The starting design was a nanobody, a single antibody domain, set against a DUF222 domain-containing protein from Actinomycetospora.

Target sequence: MGGLEAVDPAGLVGVEVIDYVRECHRARNRDTARFLTGLHEAGRTEAGRRQRRSVLDEFSGDEAAAALGWSRAMAARWLDLADDLLGRLPQVHAAMRGGDLDESKARVFSDWTRDLADDHAHQVC

Starting binder sequence: QVQLAESGGGLVQAGGSLRLSCAASGRDFEILVMGWFRQAPGKERDFVAGIFWEVGTTYYADSVKGRFTITRDNYKNTLYLQMDSLKPEDTAVYYCKGTVLDDVTGIVYDVWGQGTLVTVSS

Predicted complex (target, then binder):
Amino acid sequence: MGGLEAVDPAGLVGVEVIDYVRECHRARNRDTARFLTGLHEAGRTEAGRRQRRSVLDEFSGDEAAAALGWSRAMAARWLDLADDLLGRLPQVHAAMRGGDLDESKARVFSDWTRDLADDHAHQVC
Amino acid sequence: QVQLAESGGGLVQAGGSLRLSCAASGRDFEILVMGWFRQAPGKERDFVAGIFWEVGTTYYADSVKGRFTITRDNYKNTLYLQMDSLKPEDTAVYYCKGTVLDDVTGIVYDVWGQGTLVTVSS
């Protein structure tokens, strides 16, 4: 995260540019994981003052949208992803924290497990 | 378009073991997620196990945890399911599913195999 700020990509050549892009991508993934943790905690903290719940409330929709300059639909999609990853898919979140997985790929796995019919496994809550 | 081909199904006695394989073939694709589903006679298709291809993170249905192990060979684009301590209720057609990225178009899509039958006799 830190050292990339000091590098001007216009001064890089050959594989140095590709390596720079790779490291930027990994840093973005780590930041996204941190962001998702923050979203999850904000929802839990507000609900925790009223009662801790697995479902995000008014804070999640309206307050996230206002704080981030997002539409309500966008805020809801990100808060739902945060809830999935921090709640029932912590291994996927850990891969993002390591820089190895981006949000798009994490959402594919979330969708796989969400699109299943009631299976023989009990939902992890 | 990517094609998935399952193999390794068959008849096995309860308590036995079986290993399924699923080979992905095609051009210009990246595997994002692969996994196994199964469908017993008269029932809906159920999730069994899945794996994030690049990082190897795995997820299992509760009914198979501790008995089944999902792995992959990145060089061969092949997914495996090691099934141990098999029970008659594991009898089903096992399907391989993949979510892949077309490297040329950028489109992400799902693909299914044809299925392989596993019969566990008591």

Residues are numbered sequentially along each chain, without an antibody numbering scheme. All structures were computer models, and every effect on binding was predicted from them rather than measured.

The binder lay across a largely helical, nonpolar surface. From its first binding loop, CDR1, E30 formed a salt bridge with the target's K105, L32 rested against the same lysine, and V33 covered the target's V108, F109 and W112. In CDR2, F52 reached the target's V92, L101, K105 and F109, T57 met Q91, and Y59 lay against L89, F109 and T113.

In CDR3, K97 and T99 both leaned on the target's W112, with T99 hydrogen-bonding to it and also touching V108. The framework residues F37 and F47 met the target's L116, and F37 reached W112 as well. This design was the first reference. Each variant was built on the current reference and replaced it only by ranking higher.

## Variant 1: all three loops

With L32K/F52W/Y59F/T99V, the binder's affinity was predicted to fall. The model could not place the variant reliably, so only the old contacts offered clues. L32K put a positive charge where leucine had met the target's K105, inviting repulsion. F52W enlarged a ring already surrounded by target residues, while Y59F and T99V each removed a hydroxyl, the latter where the binder had hydrogen-bonded to the target's W112. Any of these might have contributed.

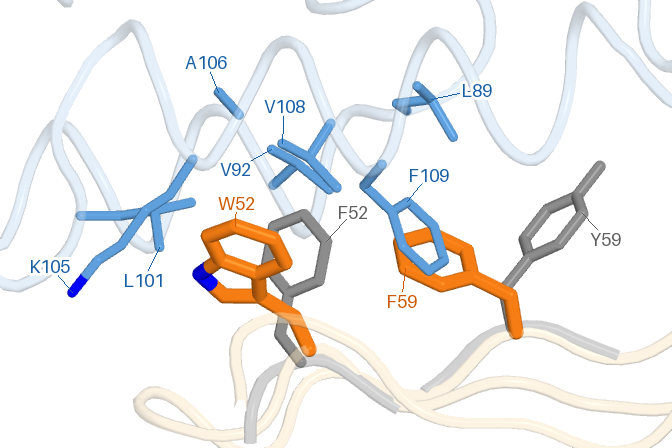
Y59F and F52W laid onto the earlier pose near the target's L89, V92, L101 and F109, with old side chains gray, new ones orange and target residues blue. The close-ups each come from a single predicted structure, whose polar contacts are dashed; some don't hold up in repeat predictions, and the text doesn't count them.

## Variant 2: positions 33, 50 and 52

V33N/G50K/F52L left the design a weaker binder in the prediction, again without a dependable pose. V33N set a polar amide against the target's V108, F109 and W112, which could offer it little in exchange for lost water. G50K added a long, charged side chain where there had been no steady contact, and F52L replaced a ring with a smaller nonpolar group. Burying polar groups was a plausible cost, though no swap was tested alone.

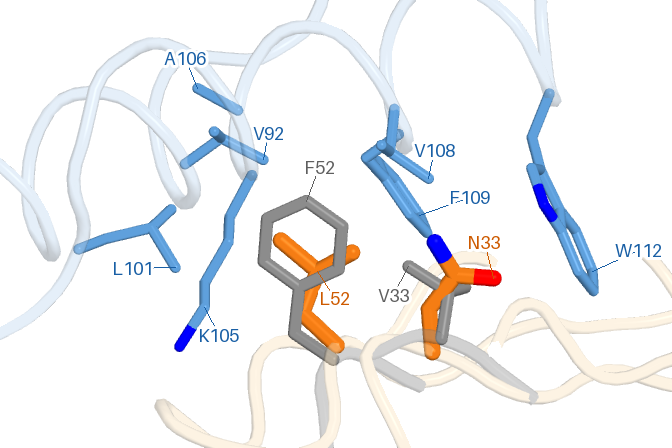
F52L and V33N laid onto the earlier pose, beside the target's L101, V108, F109 and W112.

## Variant 3: within CDR2

Relative to the reference, G50M/E54S/T57I greatly strengthened the predicted association. Neither G50 nor E54 had touched the target consistently. Now M50 lay against the target's W112 and T113, and S54 grazed its L101, K105 and F109. The binder's I57 kept the threonine's contact with the target's Q91 and added V92.

Methionine's flexible, sulfur-bearing chain suits an aromatic neighbour, and isoleucine offers a valine more nonpolar surface than threonine does, so the gain probably reflected fuller packing. It came despite a shift in pose that parted the binder's F52 from the target's L101, and its Y59 from F109. The three swaps were carried forward together as the new reference.

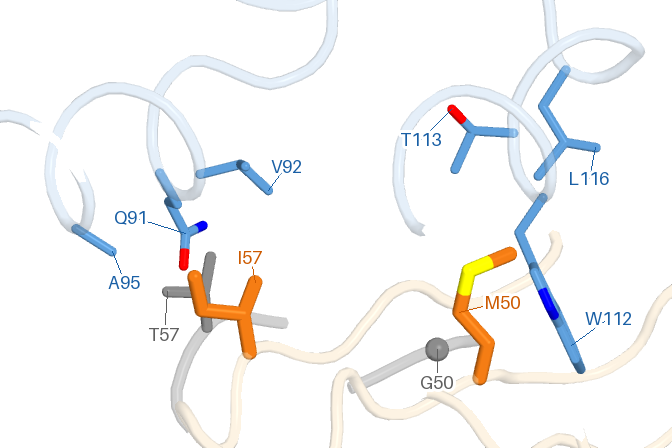
T57I and G50M with the target's Q91, V92, W112 and T113.

## Variant 4: positions 30, 54 and 99

Owing to E30D/S54G/T99I, the modelled complex weakened sharply and had no trustworthy pose. Aspartate kept the charge at binder position 30 but shortened its reach, perhaps too much for the salt bridge with the target's K105. Isoleucine lacked the hydroxyl of T99, the residue that had hydrogen-bonded to the target's W112. S54G removed a side chain that had made only light contact and may have loosened the loop.

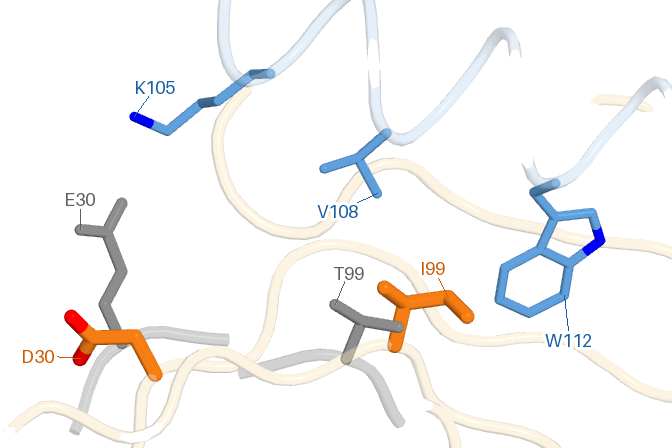
T99I and E30D with the target's K105, V108 and W112.

## Variant 5: CDR1 and CDR3

V33N/K97P/G98I, compared with the reference, was predicted to reduce affinity severely. The binder's V33, K97 and, faintly, G98 had all touched the target's W112. The swaps made the first polar, restricted the backbone at the second and added branched bulk at the third. They may have disturbed the surface that received the tryptophan, but the variant's placement was too uncertain to tell.

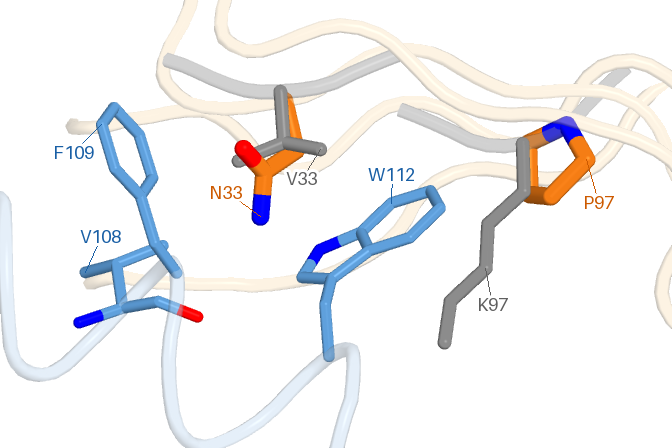
V33N and K97P laid onto the earlier pose, next to the target's V108, F109 and W112.

## Variant 6: position 35 and CDR2

The effect of G35N/F52M/I57V/Y59V was a steep drop in computed affinity, with no settled pose. G35N introduced an amide where glycine had just brushed the target's W112. The other swaps stayed nonpolar but trimmed or reshaped side chains that had met the target: F52 at V92 and F109, I57 at Q91 and V92, and Y59 at L89. Crowding in one place and thinner packing elsewhere were both possible.

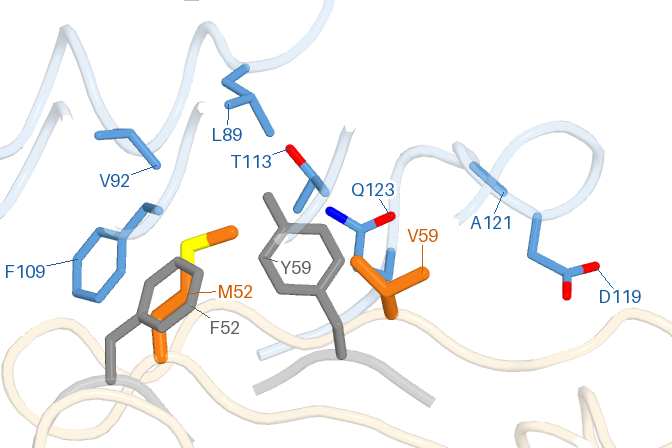
F52M and Y59V with target residues including L89, V92, F109 and T113.

## Variant 7: positions 33, 54 and 99

Carrying V33L/S54F/T99W, the binder was expected to lose much of its affinity. Every swap added bulk: at V33 beside the target's F109 and W112, at S54 near its L101, K105 and F109, and at T99 against its V108 and W112. T99W also removed the hydroxyl. No reliable arrangement emerged, which suggested that extra nonpolar surface was of little use unless its shape fitted.

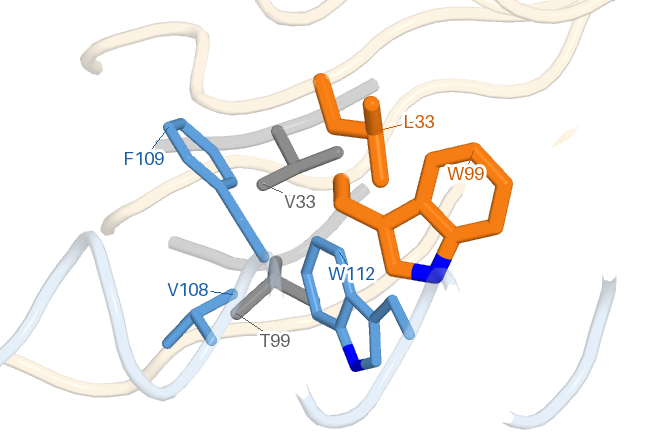
V33L and T99W with the target's V108, F109 and W112.

## Variant 8: positions 30, 54, 59 and 98

E30I/S54V/Y59S/G98R made for a much weaker predicted binder, whose position on the target stayed unresolved. Isoleucine could not replace the salt bridge to the target's K105, and serine lacked the ring that had lain against the target's L89. S54V and G98R enlarged residues that had only skimmed the target, the latter adding a charge near its W112. The separate costs could not be disentangled.

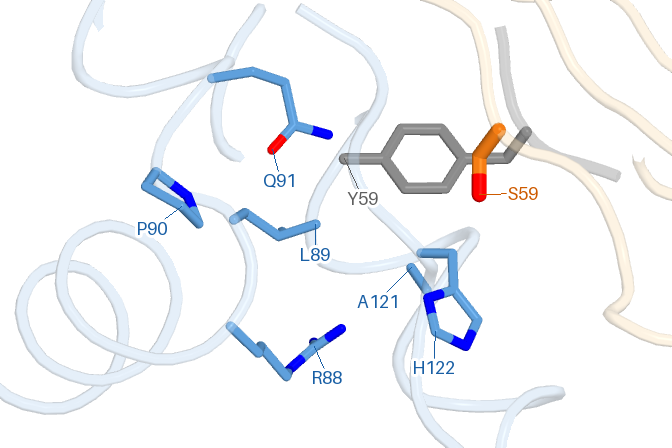
Y59S with the target's R88, L89, P90 and Q91.

## Variant 9: positions 30, 33, 52 and 97

Against the reference, E30W/V33I/F52W/K97L markedly weakened the modelled association. E30W gave up the charge that had paired with the target's K105. V33I and F52W both added volume beside the target's F109, and K97L put a shorter, branched chain where lysine had lain against its W112. Loss of the ion pair or collective crowding could have been responsible, but there was no credible pose to check.

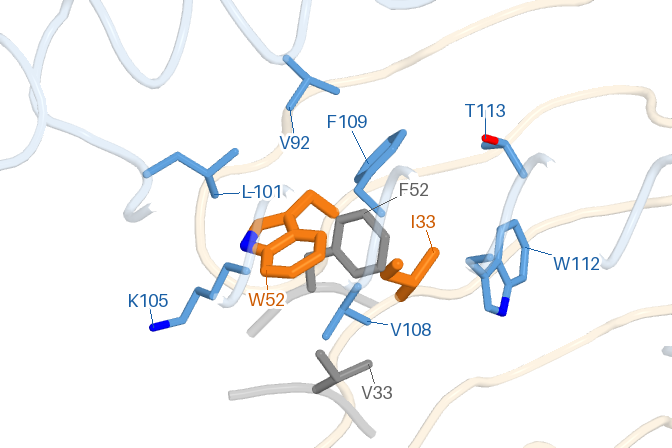
F52W and V33I with the target's V92, V108, F109 and W112.

## Variant 10: positions 32, 35 and 57

With L32F/G35S/I57M, the complex was computed to weaken greatly, and its geometry was uncertain. A rigid ring replaced the leucine lying against the target's K105 and V108, serine added a polar group near its W112, and an unbranched chain replaced the isoleucine at its Q91 and V92. None was a drastic change in chemistry, and the old contacts did not explain so large a loss.

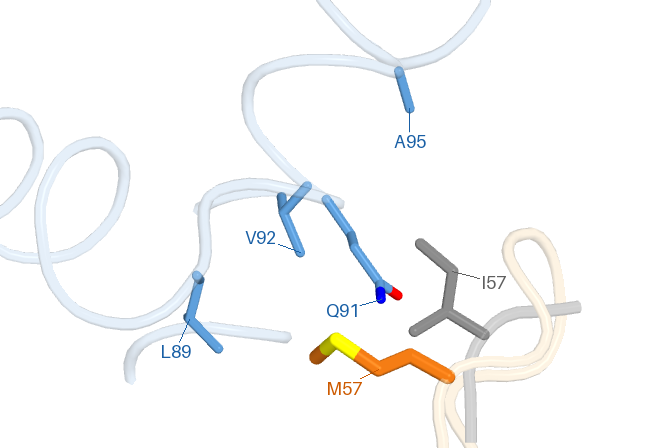
I57M with the target's L89, Q91, V92 and A95.

## Variant 11: positions 30, 32 and 98

E30Q/L32V/G98P was predicted to reduce affinity far below that of the reference. Glutamine kept glutamate's shape without its charge, and valine shortened the binder's reach at position 32, so both may have loosened the hold on the target's K105. Proline stiffened CDR3 close to the target's W112. With no convincing pose, these remained inferences.

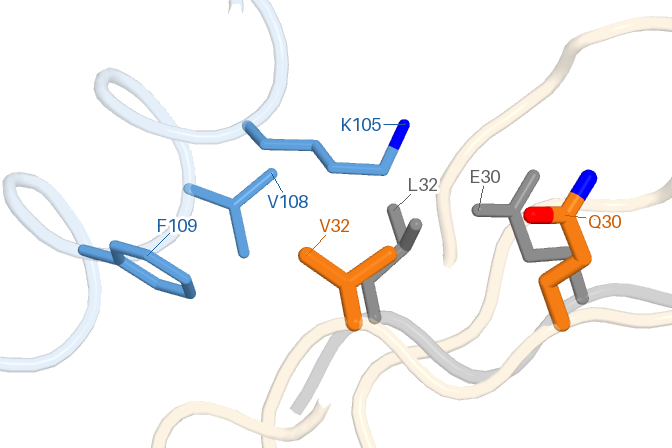
L32V and E30Q with the target's K105, V108 and F109.

## Variant 12: positions 33, 50 and 57

What V33I/M50G/I57L did was raise the predicted affinity. The binder's I33 reached the target's V108 as well as F109 and W112, and L57 kept the contacts with Q91 and V92. Back as glycine, position 50 lost the target's T113 and only grazed W112.

The pose shifted, and the binder's F47 and F52 now met that tryptophan, while F37 moved from it to the target's L116. The binder's K97 also left W112, and T99 left V108. Other residues had apparently made up for the missing methionine, showing that the tryptophan could be covered in more than one way. This variant became the reference.

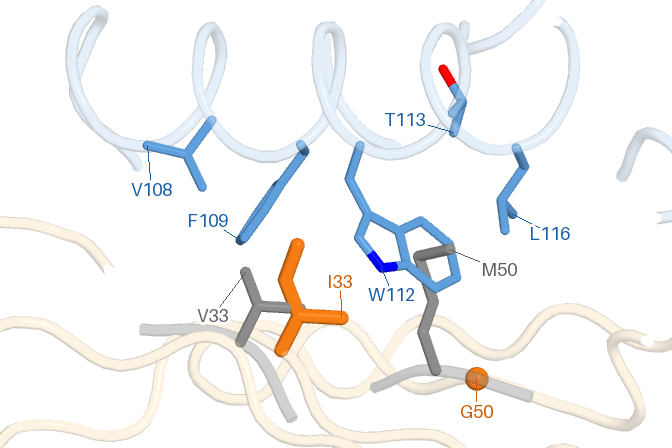
V33I and M50G with the target's V108, F109, W112 and T113.

## Variant 13: position 33 and CDR2

Given I33V/G50M/F52L/Y59L, the binder's affinity was predicted to rise. V33 held the same target contacts as the isoleucine, and the restored M50 spanned the target's F109, W112 and T113. The binder's L52 met L101 and F109, giving up the phenylalanine's contacts with V92 and W112. Its L59 left the target's L89 and only skimmed F109 and T113.

As the pose adjusted, the binder's F37 took over from F47 at the target's W112, S54 settled against K105, and V55 reached D100. Replacing two rings with leucines may have let CDR2 seat more closely around the methionine. F52L had also been part of variant 2, so its value could not be judged apart from its companions. All four swaps passed into the new reference.

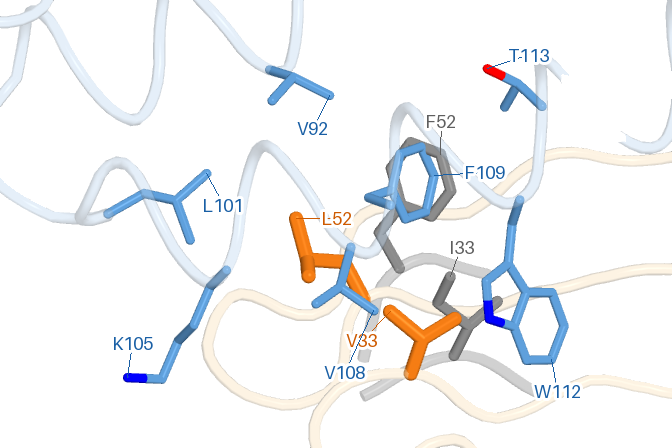
F52L and I33V with the target's L101, V108, F109 and W112.

## Variant 14: positions 32, 52, 57 and 99

L32V/L52F/L57M/T99L left a far weaker binder in the model. V32 lost the leucine's steady contact with the target's K105 and V108. L99 only brushed the target's V108 and W112, and the hydrogen bond was gone. The binder's F52 moved off L101 to lie against K105, V108 and F109, while M57 left Q91 and V92 for L101 and F109.

In the shifted pose, the binder's E30 lost its salt bridge, V33 lost the target's F109, and F47 traded L116 for T113. New contacts from the binder's M50 to V108 and L59 to F109 evidently did not compensate. Losing both polar links was a likely part of the cost.

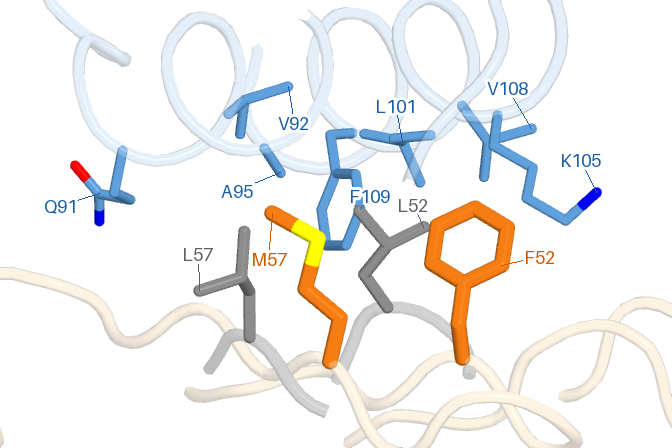
L57M and L52F with the target's Q91, V92, L101, K105 and F109.

## Variant 15: positions 35, 52 and 59

Relative to the reference, G35A/L52A/L59T weakened the predicted association by a wide margin. A35 made firmer contact with the target's W112 than glycine had, but A52 kept only F109, losing L101, and T59 made no steady contact. The pose moved, bringing the binder's V55 onto the target's F109 while separating V33 from V108, M50 from F109 and S54 from K105. The smaller CDR2 side chains may have left gaps, or the added methyl at position 35 may have nudged the binder aside.

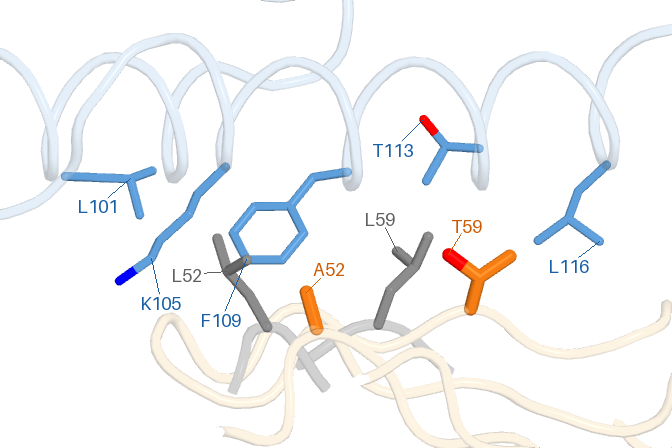
L52A and L59T with the target's L101, K105, F109 and T113.

## The resulting design

Variant 13 was the best design overall. It differed from the start by G50M/F52L/E54S/T57L/Y59L, all in CDR2, and was predicted to bind far more strongly, through a confidently modelled interface.

Final binder sequence: QVQLAESGGGLVQAGGSLRLSCAASGRDFEILVMGWFRQAPGKERDFVAMILWSVGLTLYADSVKGRFTITRDNYKNTLYLQMDSLKPEDTAVYYCKGTVLDDVTGIVYDVWGQGTLVTVSS

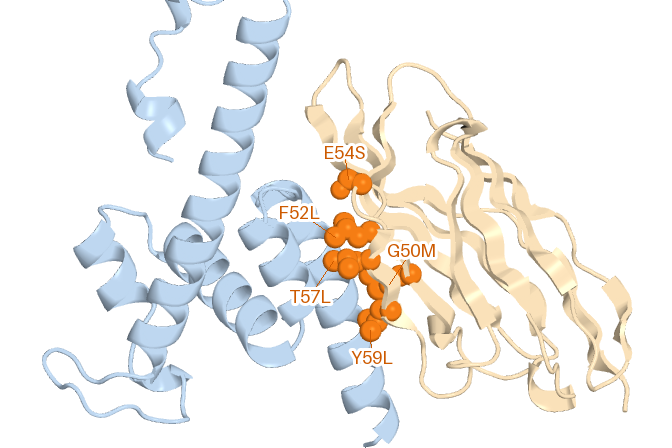
The whole final complex, with the target pale blue, the binder pale orange and side chains that differ from the start as orange spheres.

## What the target wants

The predictions favored close nonpolar cover over the target's V108, F109 and W112. Valine or isoleucine served at binder position 33, supported by the framework's F37, with F47 extending the cover to the target's L116. Methionine at position 50 filled in beside the target's F109, W112 and T113, although glycine worked in one combination. The best CDR2 paired that methionine with leucine at position 52, facing the target's L101 and F109, and leucine at 57, facing Q91 and V92. A small serine at 54 and the original V55 met the target's K105 and its D100–L101 loop, while position 59 did not need a ring.

The predictions also favored keeping the polar anchors: the binder's E30, with L32 alongside, at the target's K105, and T99, with K97 nearby, at its W112. Every variant that altered one of these four ranked lower, as did every one that replaced the binder's G35 or G98. Other choices to avoid were a polar residue at 33, a charge at 50, and tryptophan or alanine at 52. Because swaps always came in groups, these preferences describe combinations more securely than single residues.